# Mutating a minibinder against ribosome-binding factor A

Target, ribosome-binding factor A from a Saprospiraceae bacterium: MESIRQKQVAELIRRQFSMVLTAEGQYIYGNEGLVTVTDVKMSPDLGLAKIYLSVFNFLNKQEIILLMEGSSSKLKQALYSKIGKQLRIMPDLRYYLDDSLDEAQKMDQLFKKLHDEKQFGEE

Starting design, a 79-residue minibinder: QSPELRARFAKDKNGRPVVIAKVNGKRIELSLQEMQAVMSDAFGQARNAEDYDKTKAFLKQLIELLERAIAEREARQQQ

Predicted starting complex, target first:
């Protein structure tokens, strides 16, 4: 069960890290797809933030996680610049694919179905 | 009566990646940055809802945000 403070910090990080990815993600994983923060979970001591990511339109989703890990120092620094004043300590960041069956699979099916069927008729 | 959403990845005339969405028959083109922001907001809203089907809550929020974006663009075209 999460404390009120864990939930508050998690929501702050979810919002601000989403902005970091919007501004800087293309320099890590390119601009051919989407990487979206879906949830953040804090450890009880607030020293670790588990950041859950849905990944769309990339061939190898696990490679995106590896690229995020390789750039984690830069990403942590960018996040700190936005929220460092609001935290006593800056948590370590860990990245996970959000592959919950309902969200990730349904979104992949939505984009795949539209692509395969060419339902937009714009050409 | 149920809202309908279709979306695809595409490129604009300058080769920049975009998402083209149709919401209830109306079309909107979003940069990846715009789509990222909308999706992040929709996930956040769905996470905070008391909801038995998280995907349904996400899609509802995504559709509402896109409908608002369409309406805002239509309003600017009338000025």
């Amino acid at each position: 069960m999460e404390s009120i403070r864990q939930k508050q910090v998690a929501e702050l990080i979810r919002r601000q890290f989403s902005m970091v990815l919007t501004a800087e993600g293309q320099y890590i994983y390119g601009n051919e797809g989407l990487v979206t923060v879906t949830d953040v979970k804090m450890s009880p001591d607030l020293g670790l933030a588990k950041i859950y990511l849905s990944v769309f339109n990339f061939l190898n989703k696990q490679e995106i996680i590896l690229l995020m890990e390789g750039s984690s120092s830069k990403l942590k620094q960018a996040l700190y610049s936005k929220i460092g004043k609001q935290l006593r300590i800056m948590p370590d960041l860990r990245y996970y694919l959000d592959d919950s069956l309902d969200e990730a699979q349904k979104m992949d099916q939505l984009f795949k179905k539209l692509h395969d069927e060419k339902q937009f008729g714009e050409e | 009566q149920s809202p309908e959403l279709r979306a695809r990845f595409a490129k604009d005339k300058n080769g920049r990646p975009v998402v083209i969405a149709k919401v209830n028959g109306k079309r909107i083109e979003l940069s990846l940055q715009e789509m990222q922001a909308v999706m992040s907001d929709a996930f956040g809203q769905a996470r905070n809802a008391e909801d038995y089907d998280k995907t349904k809550a996400f899609l509802k929020q995504l559709i509402e945000l896109l409908e608002r974006a369409i309406a805002e663009r239509e309003a600017r075209q009338q000025q």

The binder's first helix lies across the target's helical residues Arg14 and Thr22 and strand residues Leu34 to Asp39. Its first strand and second helix reach another part of the target, from Glu103 to Phe120. All structures and effects on binding reported here come from computation, not experiment.

## Trial 1: p.Ala7Tyr + p.Leu32Ile + p.Gln36Tyr + p.Ser40Asn

Binder Ala7 packs against target Phe111, and Leu32 against target Asn31 to Leu34. Binder Gln36 and Ser40 hydrogen-bond to target Val35 and Arg14, respectively. Against this target, the combination is predicted to be strongly unfavorable. No reliable pose emerges, and the loss cannot be assigned to one mutation.

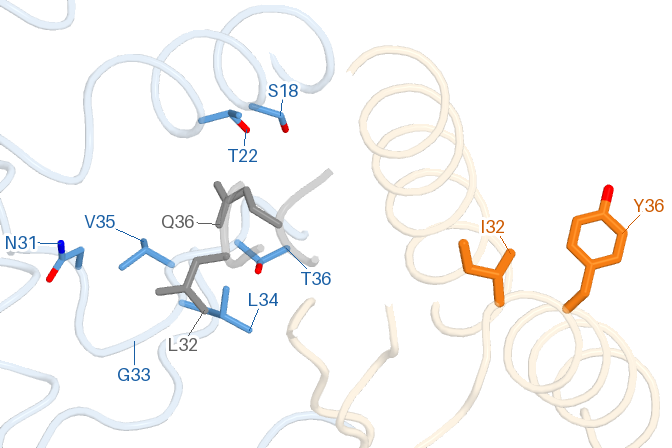
Mutations p.Gln36Tyr and p.Leu32Ile, overlaid on the earlier pose near target Asn31, Leu34 and Val35, with old side chains gray, new ones orange and target residues blue. Each close-up shows one of several predicted models, with close polar atoms joined by dashes; the text counts only contacts that most of the models share.

## Trial 2: p.Arg6Ser + p.Ala7Leu + p.Ala21Val + p.Thr55Ile

Binder Arg6 contacts target Leu114, Gln119 and Phe120. Ala7 meets target Phe111, Ala21 grazes target Phe120, and Thr55 rests on target Glu103 and Lys106. The short version for this set: likely worse binding. The variant's placement is too uncertain for contacts to explain why.

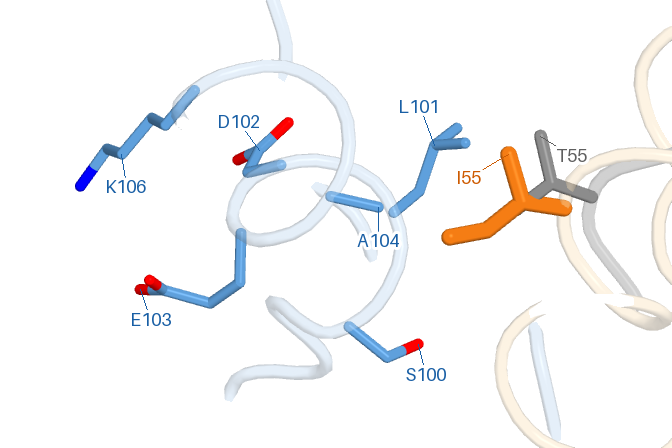
Mutation p.Thr55Ile with target Leu101, Glu103 and Lys106.

## Trial 3: p.Leu5Met + p.Ala7Ser + p.Gln36Val

Binder Leu5 brushes target Leu110, Ala7 touches target Phe111, and Gln36 hydrogen-bonds to the backbone of target Val35. Predicted binding verdict for these mutations: greatly worsened. No dependable pose is found. Valine cannot supply glutamine's side-chain hydrogen bond, which may contribute.

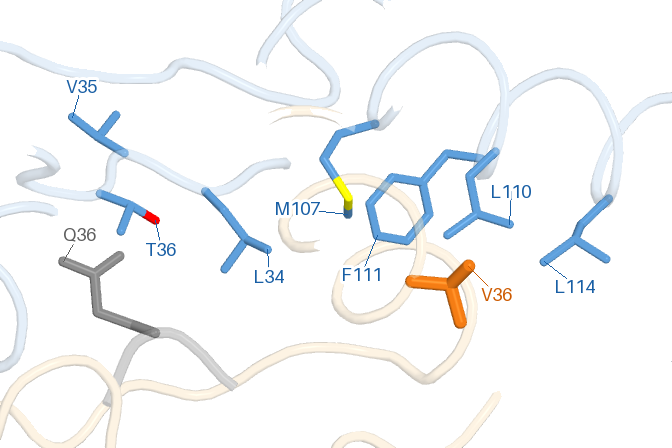
Mutation p.Gln36Val, overlaid on the earlier pose near target Leu34, Val35 and Thr36.

## Trial 4: p.Thr55Gln

Binder Thr55, in the second helix, lies against target Glu103 and Lys106. The computed binding outcome, relative to the starting design, is a wash, and the mutation is not kept. Gln55 hydrogen-bonds to the backbone of target Ser100 and touches Leu101, apparently trading one set of contacts for an equivalent one.

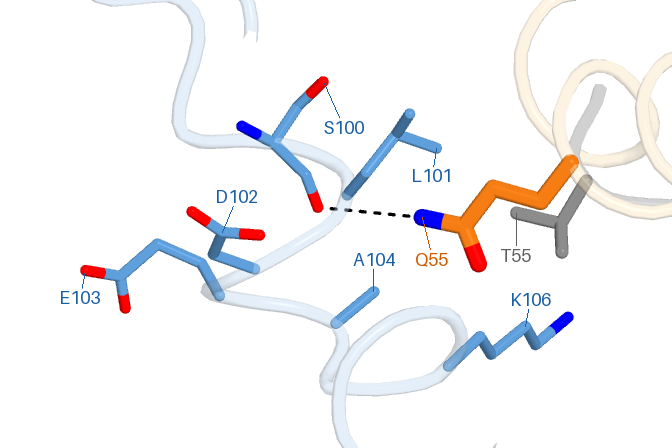
Mutation p.Thr55Gln with target Ser100, Leu101, Glu103 and Lys106.

## Trial 5: p.Arg6Val + p.Ala7Ile + p.Asp41Glu

Binder Arg6 packs against target Leu114 and Phe120 and hydrogen-bonds to Gln119. Ala7 touches target Phe111, while Asp41 has no stable partner. The variant's predicted affinity comes out ahead of the starting design's, making it the best design so far.

Val6 retains only target Phe120, Ile7 keeps target Phe111, and Glu41 remains unpaired. Valine and isoleucine suit both a strand and a nonpolar patch, a plausible reason, although no mutation is isolated.

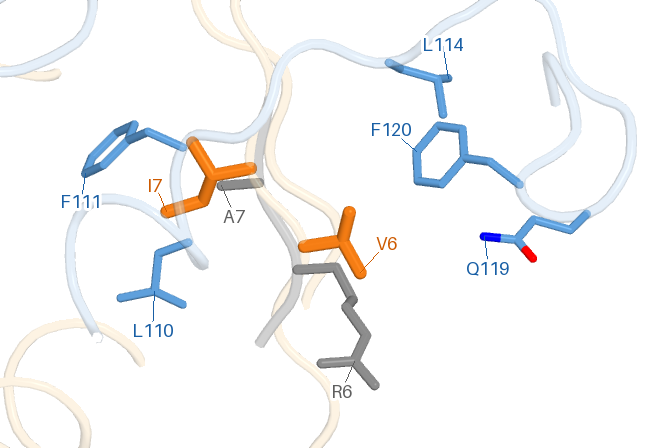
Mutations p.Ala7Ile and p.Arg6Val with target Phe111, Leu114 and Phe120.

## Trial 6: p.Pro17Asn + p.Ala37Leu + p.Phe43Tyr + p.Tyr52Pro

Binder Pro17 touches target Asn31, and Phe43 covers target Thr36, Thr38, Ser54 and Phe56. Ala37 and Tyr52 make no lasting contact. Against the target, this set is predicted to be favorable, and all four mutations carry forward.

In a shifted pose, Asn17 hydrogen-bonds to the backbone of target Asn31, Leu37 reaches target Thr22, and Tyr43 keeps both target threonines. Pro52 stays clear. The added bonding and packing may together outweigh the binder's lost contacts with target Phe111.

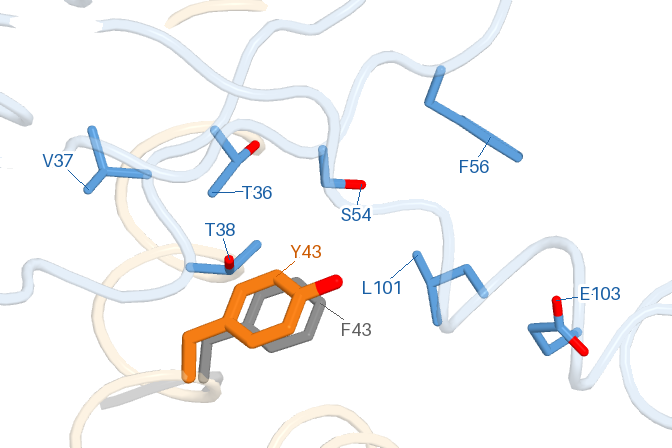
Mutation p.Phe43Tyr with target Thr36, Thr38, Ser54 and Phe56.

## Trial 7: p.Glu4Arg + p.Tyr43Phe + p.Arg47Ser + p.Phe58Tyr

Binder Glu4 grazes target Leu114, Tyr43 covers target Thr36 and Thr38, and Phe58 touches target Leu101. Arg47 forms salt bridges with target Glu11 and Asp39. In short, binding is likely worse than for the best design so far.

The pose moves. Phe43 keeps the threonines and adds target Ser54, but Arg4, Ser47 and Tyr58 make no stable contact. The lost salt bridges are one possible cause among several.

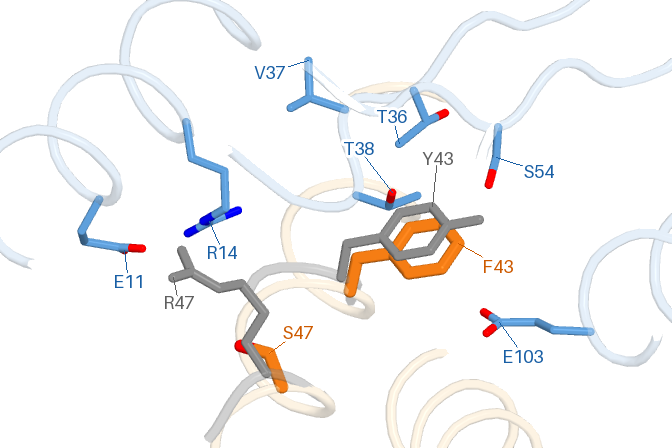
Mutations p.Tyr43Phe and p.Arg47Ser with target Glu11, Arg14, Thr36 and Thr38.

## Trial 8: p.Phe9Leu

Binder Phe9, in the first strand, packs against target Leu34, Phe56 and Asn57. Modelled binding verdict for leucine here: worsened. Leu9 keeps the last two but loses Leu34 as the pose shifts, suggesting that the smaller side chain covers this patch less fully.

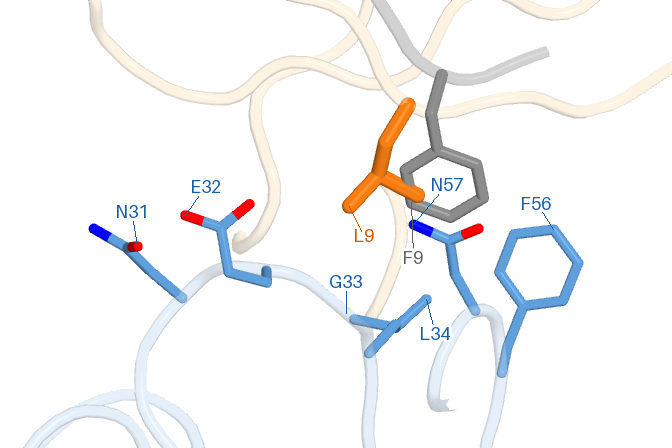
Mutation p.Phe9Leu with target Leu34, Phe56 and Asn57.

## Trial 9: p.Thr55Gly

Binder Thr55 now only skims target Ser100, Leu101 and Ala104. The predicted binding outcome, compared with the best design so far, is a loss. Gly55 grazes target Glu103, the pose changes, and binder Ser40 loses a hydrogen bond to target Arg14. Since glutamine was tolerated earlier, glycine's tendency to loosen helices is a plausible cause.

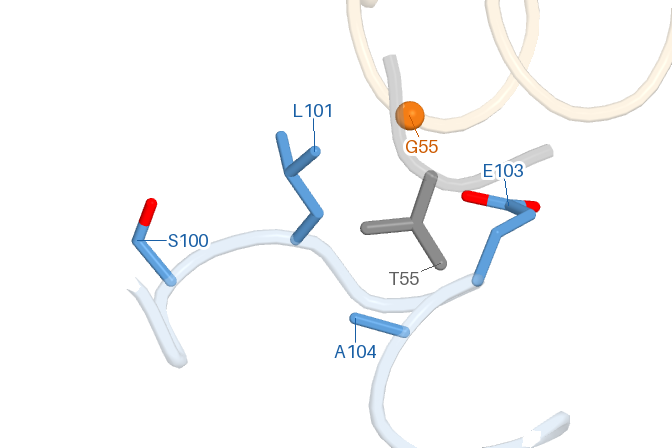
Mutation p.Thr55Gly with target Ser100, Leu101, Glu103 and Ala104.

## Trial 10: p.Val6Asn

Binder Val6 has no persistent target contact in the current pose. The asparagine variant's predicted affinity comes out behind. Asn6 brushes target Lys112, the binder shifts, and its Ser40 again loses a hydrogen bond to target Arg14. Local contacts explain little, though asparagine may support the strand less well.

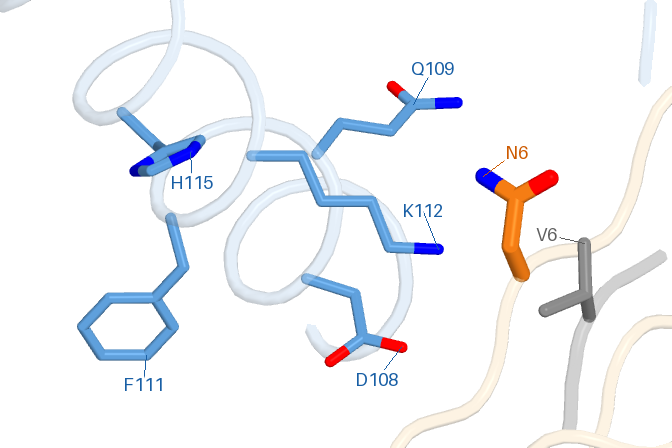
Mutation p.Val6Asn with target Phe111, Lys112 and His115.

## Trial 11: p.Phe9Asp + p.Gln36Trp + p.Phe58Ala

Binder Phe9 contacts target Leu34, Phe56 and Asn57, and Phe58 contacts target Leu101. Gln36 lies against target Leu21 and Thr22 and hydrogen-bonds to the Val35 backbone. Against the target, this trio is computed to be highly unfavorable. It yields no trustworthy pose. Charge on a nonpolar patch, crowding by tryptophan and lost aromatic packing could each contribute.

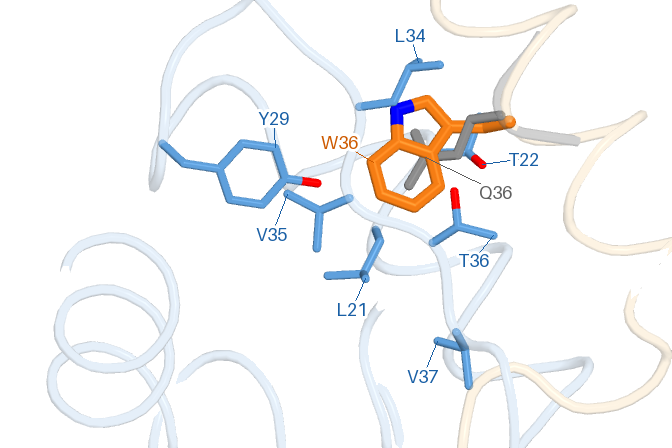
Mutation p.Gln36Trp, overlaid on the earlier pose near target Leu21, Thr22 and Val35.

## Trial 12: p.Phe58Tyr

Binder Phe58 rests on target Leu101. The short version for tyrosine alone: likely worse binding. Tyr58 has no consistent target contact, perhaps because its hydroxyl is poorly accommodated beside leucine. This mutation could therefore account for some of the loss in trial 7.

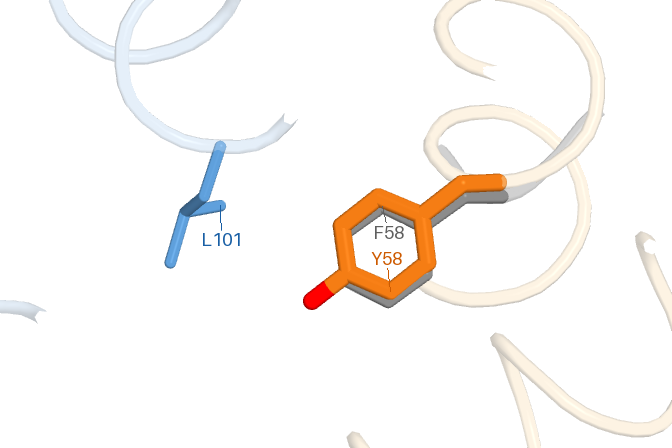
Mutation p.Phe58Tyr with target Leu101.

## Trial 13: p.Gly44Ala

Binder Gly44, in the first helix, makes only glancing contact with target Arg14. Predicted binding verdict for alanine: greatly improved. The variant becomes the best design so far.

Ala44 packs against target Arg14. In the adjusted pose, binder Ile7 and Phe9 regain target Phe111, and Gln36 moves its hydrogen bond from the backbone of target Val35 to that of Ser18. Binder Arg47 loses its salt bridge to target Glu11. The methyl group probably fills a small gap while steadying the helix.

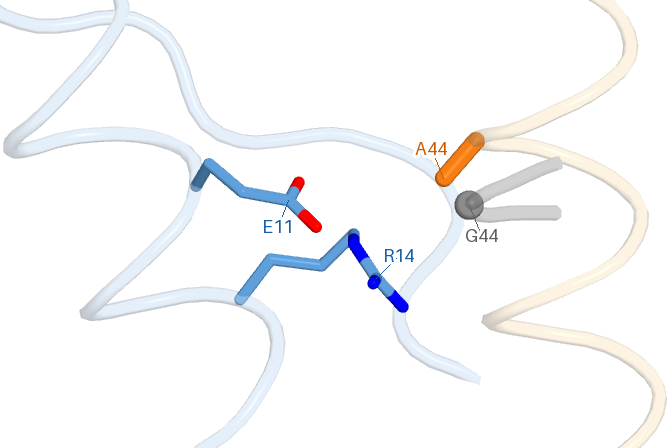
Mutation p.Gly44Ala with target Glu11 and Arg14.

## Trial 14: p.Ala44Val

Binder Ala44 sits against target Arg14. The computed binding outcome for valine, relative to the best design so far, is a large loss. Val44 still touches the arginine, but binder Ser40 loses hydrogen bonds to target Arg14 and Ser18. The space apparently admits a methyl group, whereas a branched side chain disturbs the neighboring bonds.

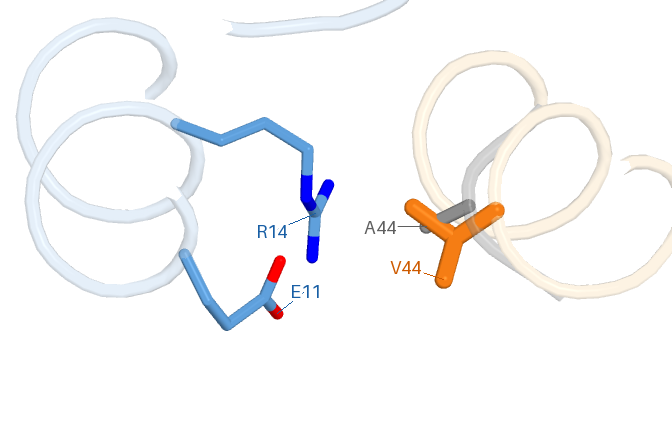
Mutation p.Ala44Val with target Glu11 and Arg14.

## Trial 15: p.Gln36Tyr + p.Phe58Val + p.Leu59Arg

Binder Gln36 hydrogen-bonds to the backbone of target Ser18 and touches Thr36. Phe58 now lies on target Lys106, and Leu59 grazes target Leu110. The variant's predicted affinity comes out far behind.

Tyr36 preserves the hydrogen bond, Val58 only brushes target Ser100, and Arg59 forms a salt bridge with target Asp108. However, the pose shifts, separating binder Ile7 and Phe9 from target Phe111, and Leu37 from target Ser18. The lost packing may outweigh the new charge pair.

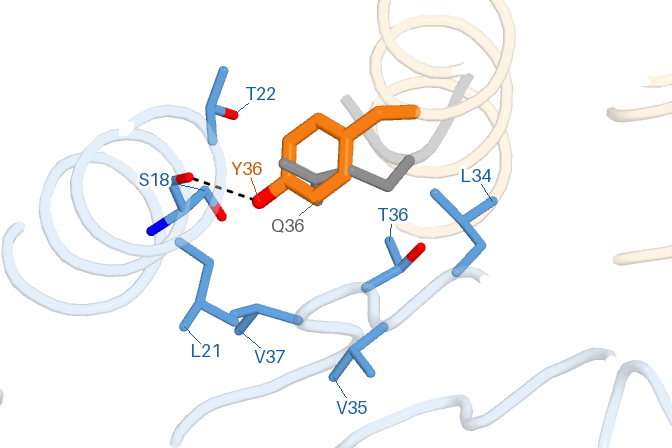
Mutation p.Gln36Tyr with target Ser18, Leu34 and Thr36.

## Trial 16: p.Phe9Ile + p.Leu32Arg + p.Glu41Asp

Binder Phe9 contacts target Leu34, Asn57 and Phe111, and Leu32 touches target Asn31. Glu41 pairs with target Arg14, close to the like-charged Glu11. Against the target, this set has essentially no predicted effect and is not kept.

Ile9 contacts only target Phe56 and Asn57, while Asp41 retains the salt bridge. Arg32 hydrogen-bonds to target Asn31 and Gly33 and packs against Leu34, possibly compensating for the missing ring.

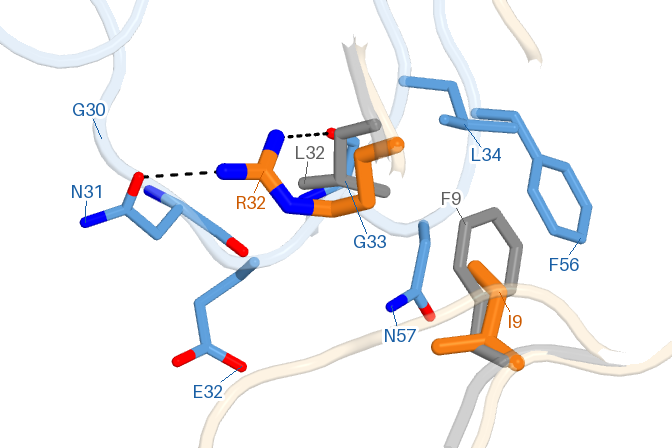
Mutations p.Leu32Arg and p.Phe9Ile with target Asn31, Gly33, Leu34, Phe56 and Asn57.

## Trial 17: p.Asn17Asp + p.Gln33Arg + p.Met35Phe + p.Phe58Trp

Binder Asn17 hydrogen-bonds to the backbone of target Asn31. Binder Gln33, Met35 and Phe58 touch target Thr22, Leu34 and Lys106, respectively. In brief, binding is likely much worse. The complex cannot be modelled with confidence, so the cause remains unresolved.

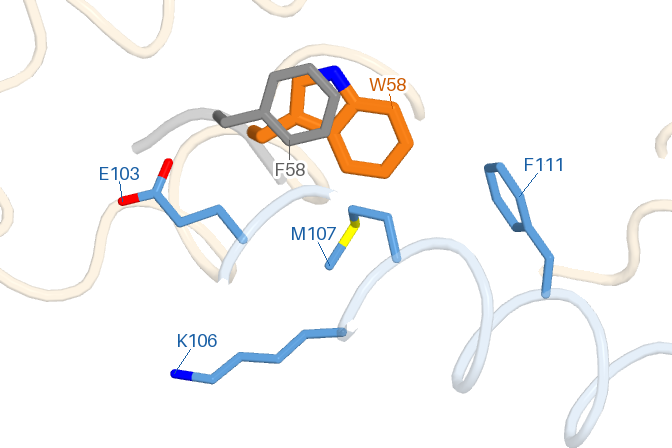
Mutation p.Phe58Trp with target Lys106, Met107 and Phe111.

## Trial 18: p.Tyr43Lys

Binder Tyr43 covers target Thr36 and Thr38 and hydrogen-bonds to Glu103. Computed binding verdict for lysine: greatly worsened. Lys43 keeps target Thr38 and gains a salt bridge to Asp98 and a hydrogen bond to Ser100, but leaves Thr36. The binder shifts, and its Ile7 and Phe9 lose target Phe111. A flat ring appears to seat the helix better than a flexible, charged chain.

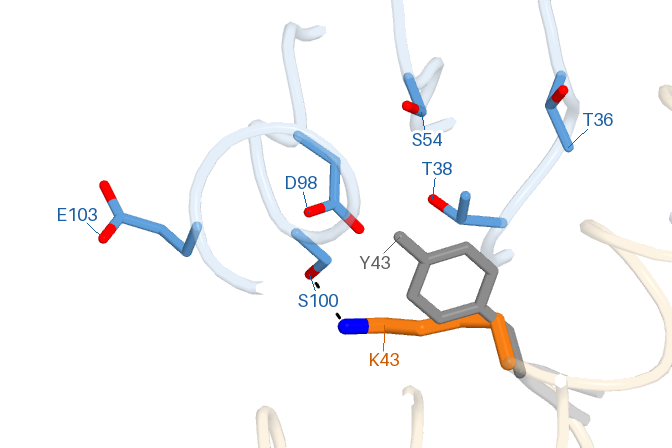
Mutation p.Tyr43Lys with target Thr36, Thr38, Asp98, Ser100 and Glu103.

## Trial 19: p.Arg8Phe

Binder Arg8 lies against target Phe120. The predicted binding outcome, compared with the best design so far, is a wash, and the mutation is not kept. Phe8 instead contacts target Lys112 and Leu114, and binder Ile7 gains backbone hydrogen bonds to target Leu110 and Lys112. The contacts do not explain why these additions bring no gain.

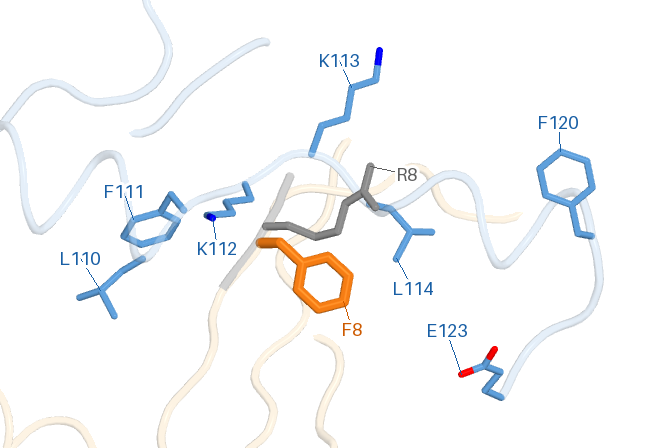
Mutation p.Arg8Phe with target Lys112, Leu114 and Phe120.

## The final design

The best design overall, from trial 13, carries p.Arg6Val + p.Ala7Ile + p.Pro17Asn + p.Ala37Leu + p.Asp41Glu + p.Phe43Tyr + p.Gly44Ala + p.Tyr52Pro. Its interface is confidently modelled, and it is predicted to bind far better than the starting design.

Final sequence: QSPELVIRFAKDKNGRNVVIAKVNGKRIELSLQEMQLVMSEAYAQARNAEDPDKTKAFLKQLIELLERAIAEREARQQQ

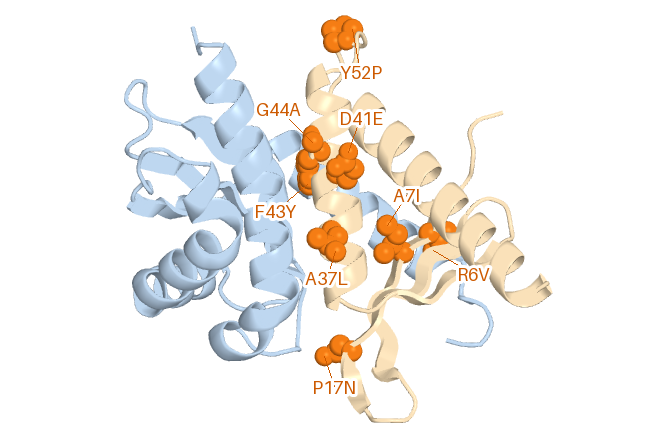
The final complex, with the target pale blue, the binder pale orange and side chains that differ from the start shown as orange spheres.

## What the predictions favor against this target

The predictions favor a binder helix fitted closely against target Arg14. The clearest preferences are alanine at binder position 44, over glycine or valine, and a ring at 43 across target Thr36 and Thr38. Around them, binder Gln36 and Ser40 supply hydrogen bonds, Leu37 packs against target Ser18, Met19 and Thr22, and Glu41 and Arg47 pair with target Arg14 and Asp39. None of these five is tested alone.

On the binder's first strand, the predictions favor nonpolar residues: Val6, Ile7 and Phe9 together cover target Leu34, Phe111, Leu114 and Phe120. Position 8 accepts arginine or phenylalanine. In the second helix, position 55 tolerates threonine or glutamine, and 58 prefers phenylalanine to tyrosine.

The predictions also argue against glycine at binder position 55, asparagine at 6, lysine at 43 and leucine at 9. Every variant replacing Gln36 fares far worse, though always with other mutations present. New salt bridges are not enough when the binder shifts and gives up its packing on target Phe111.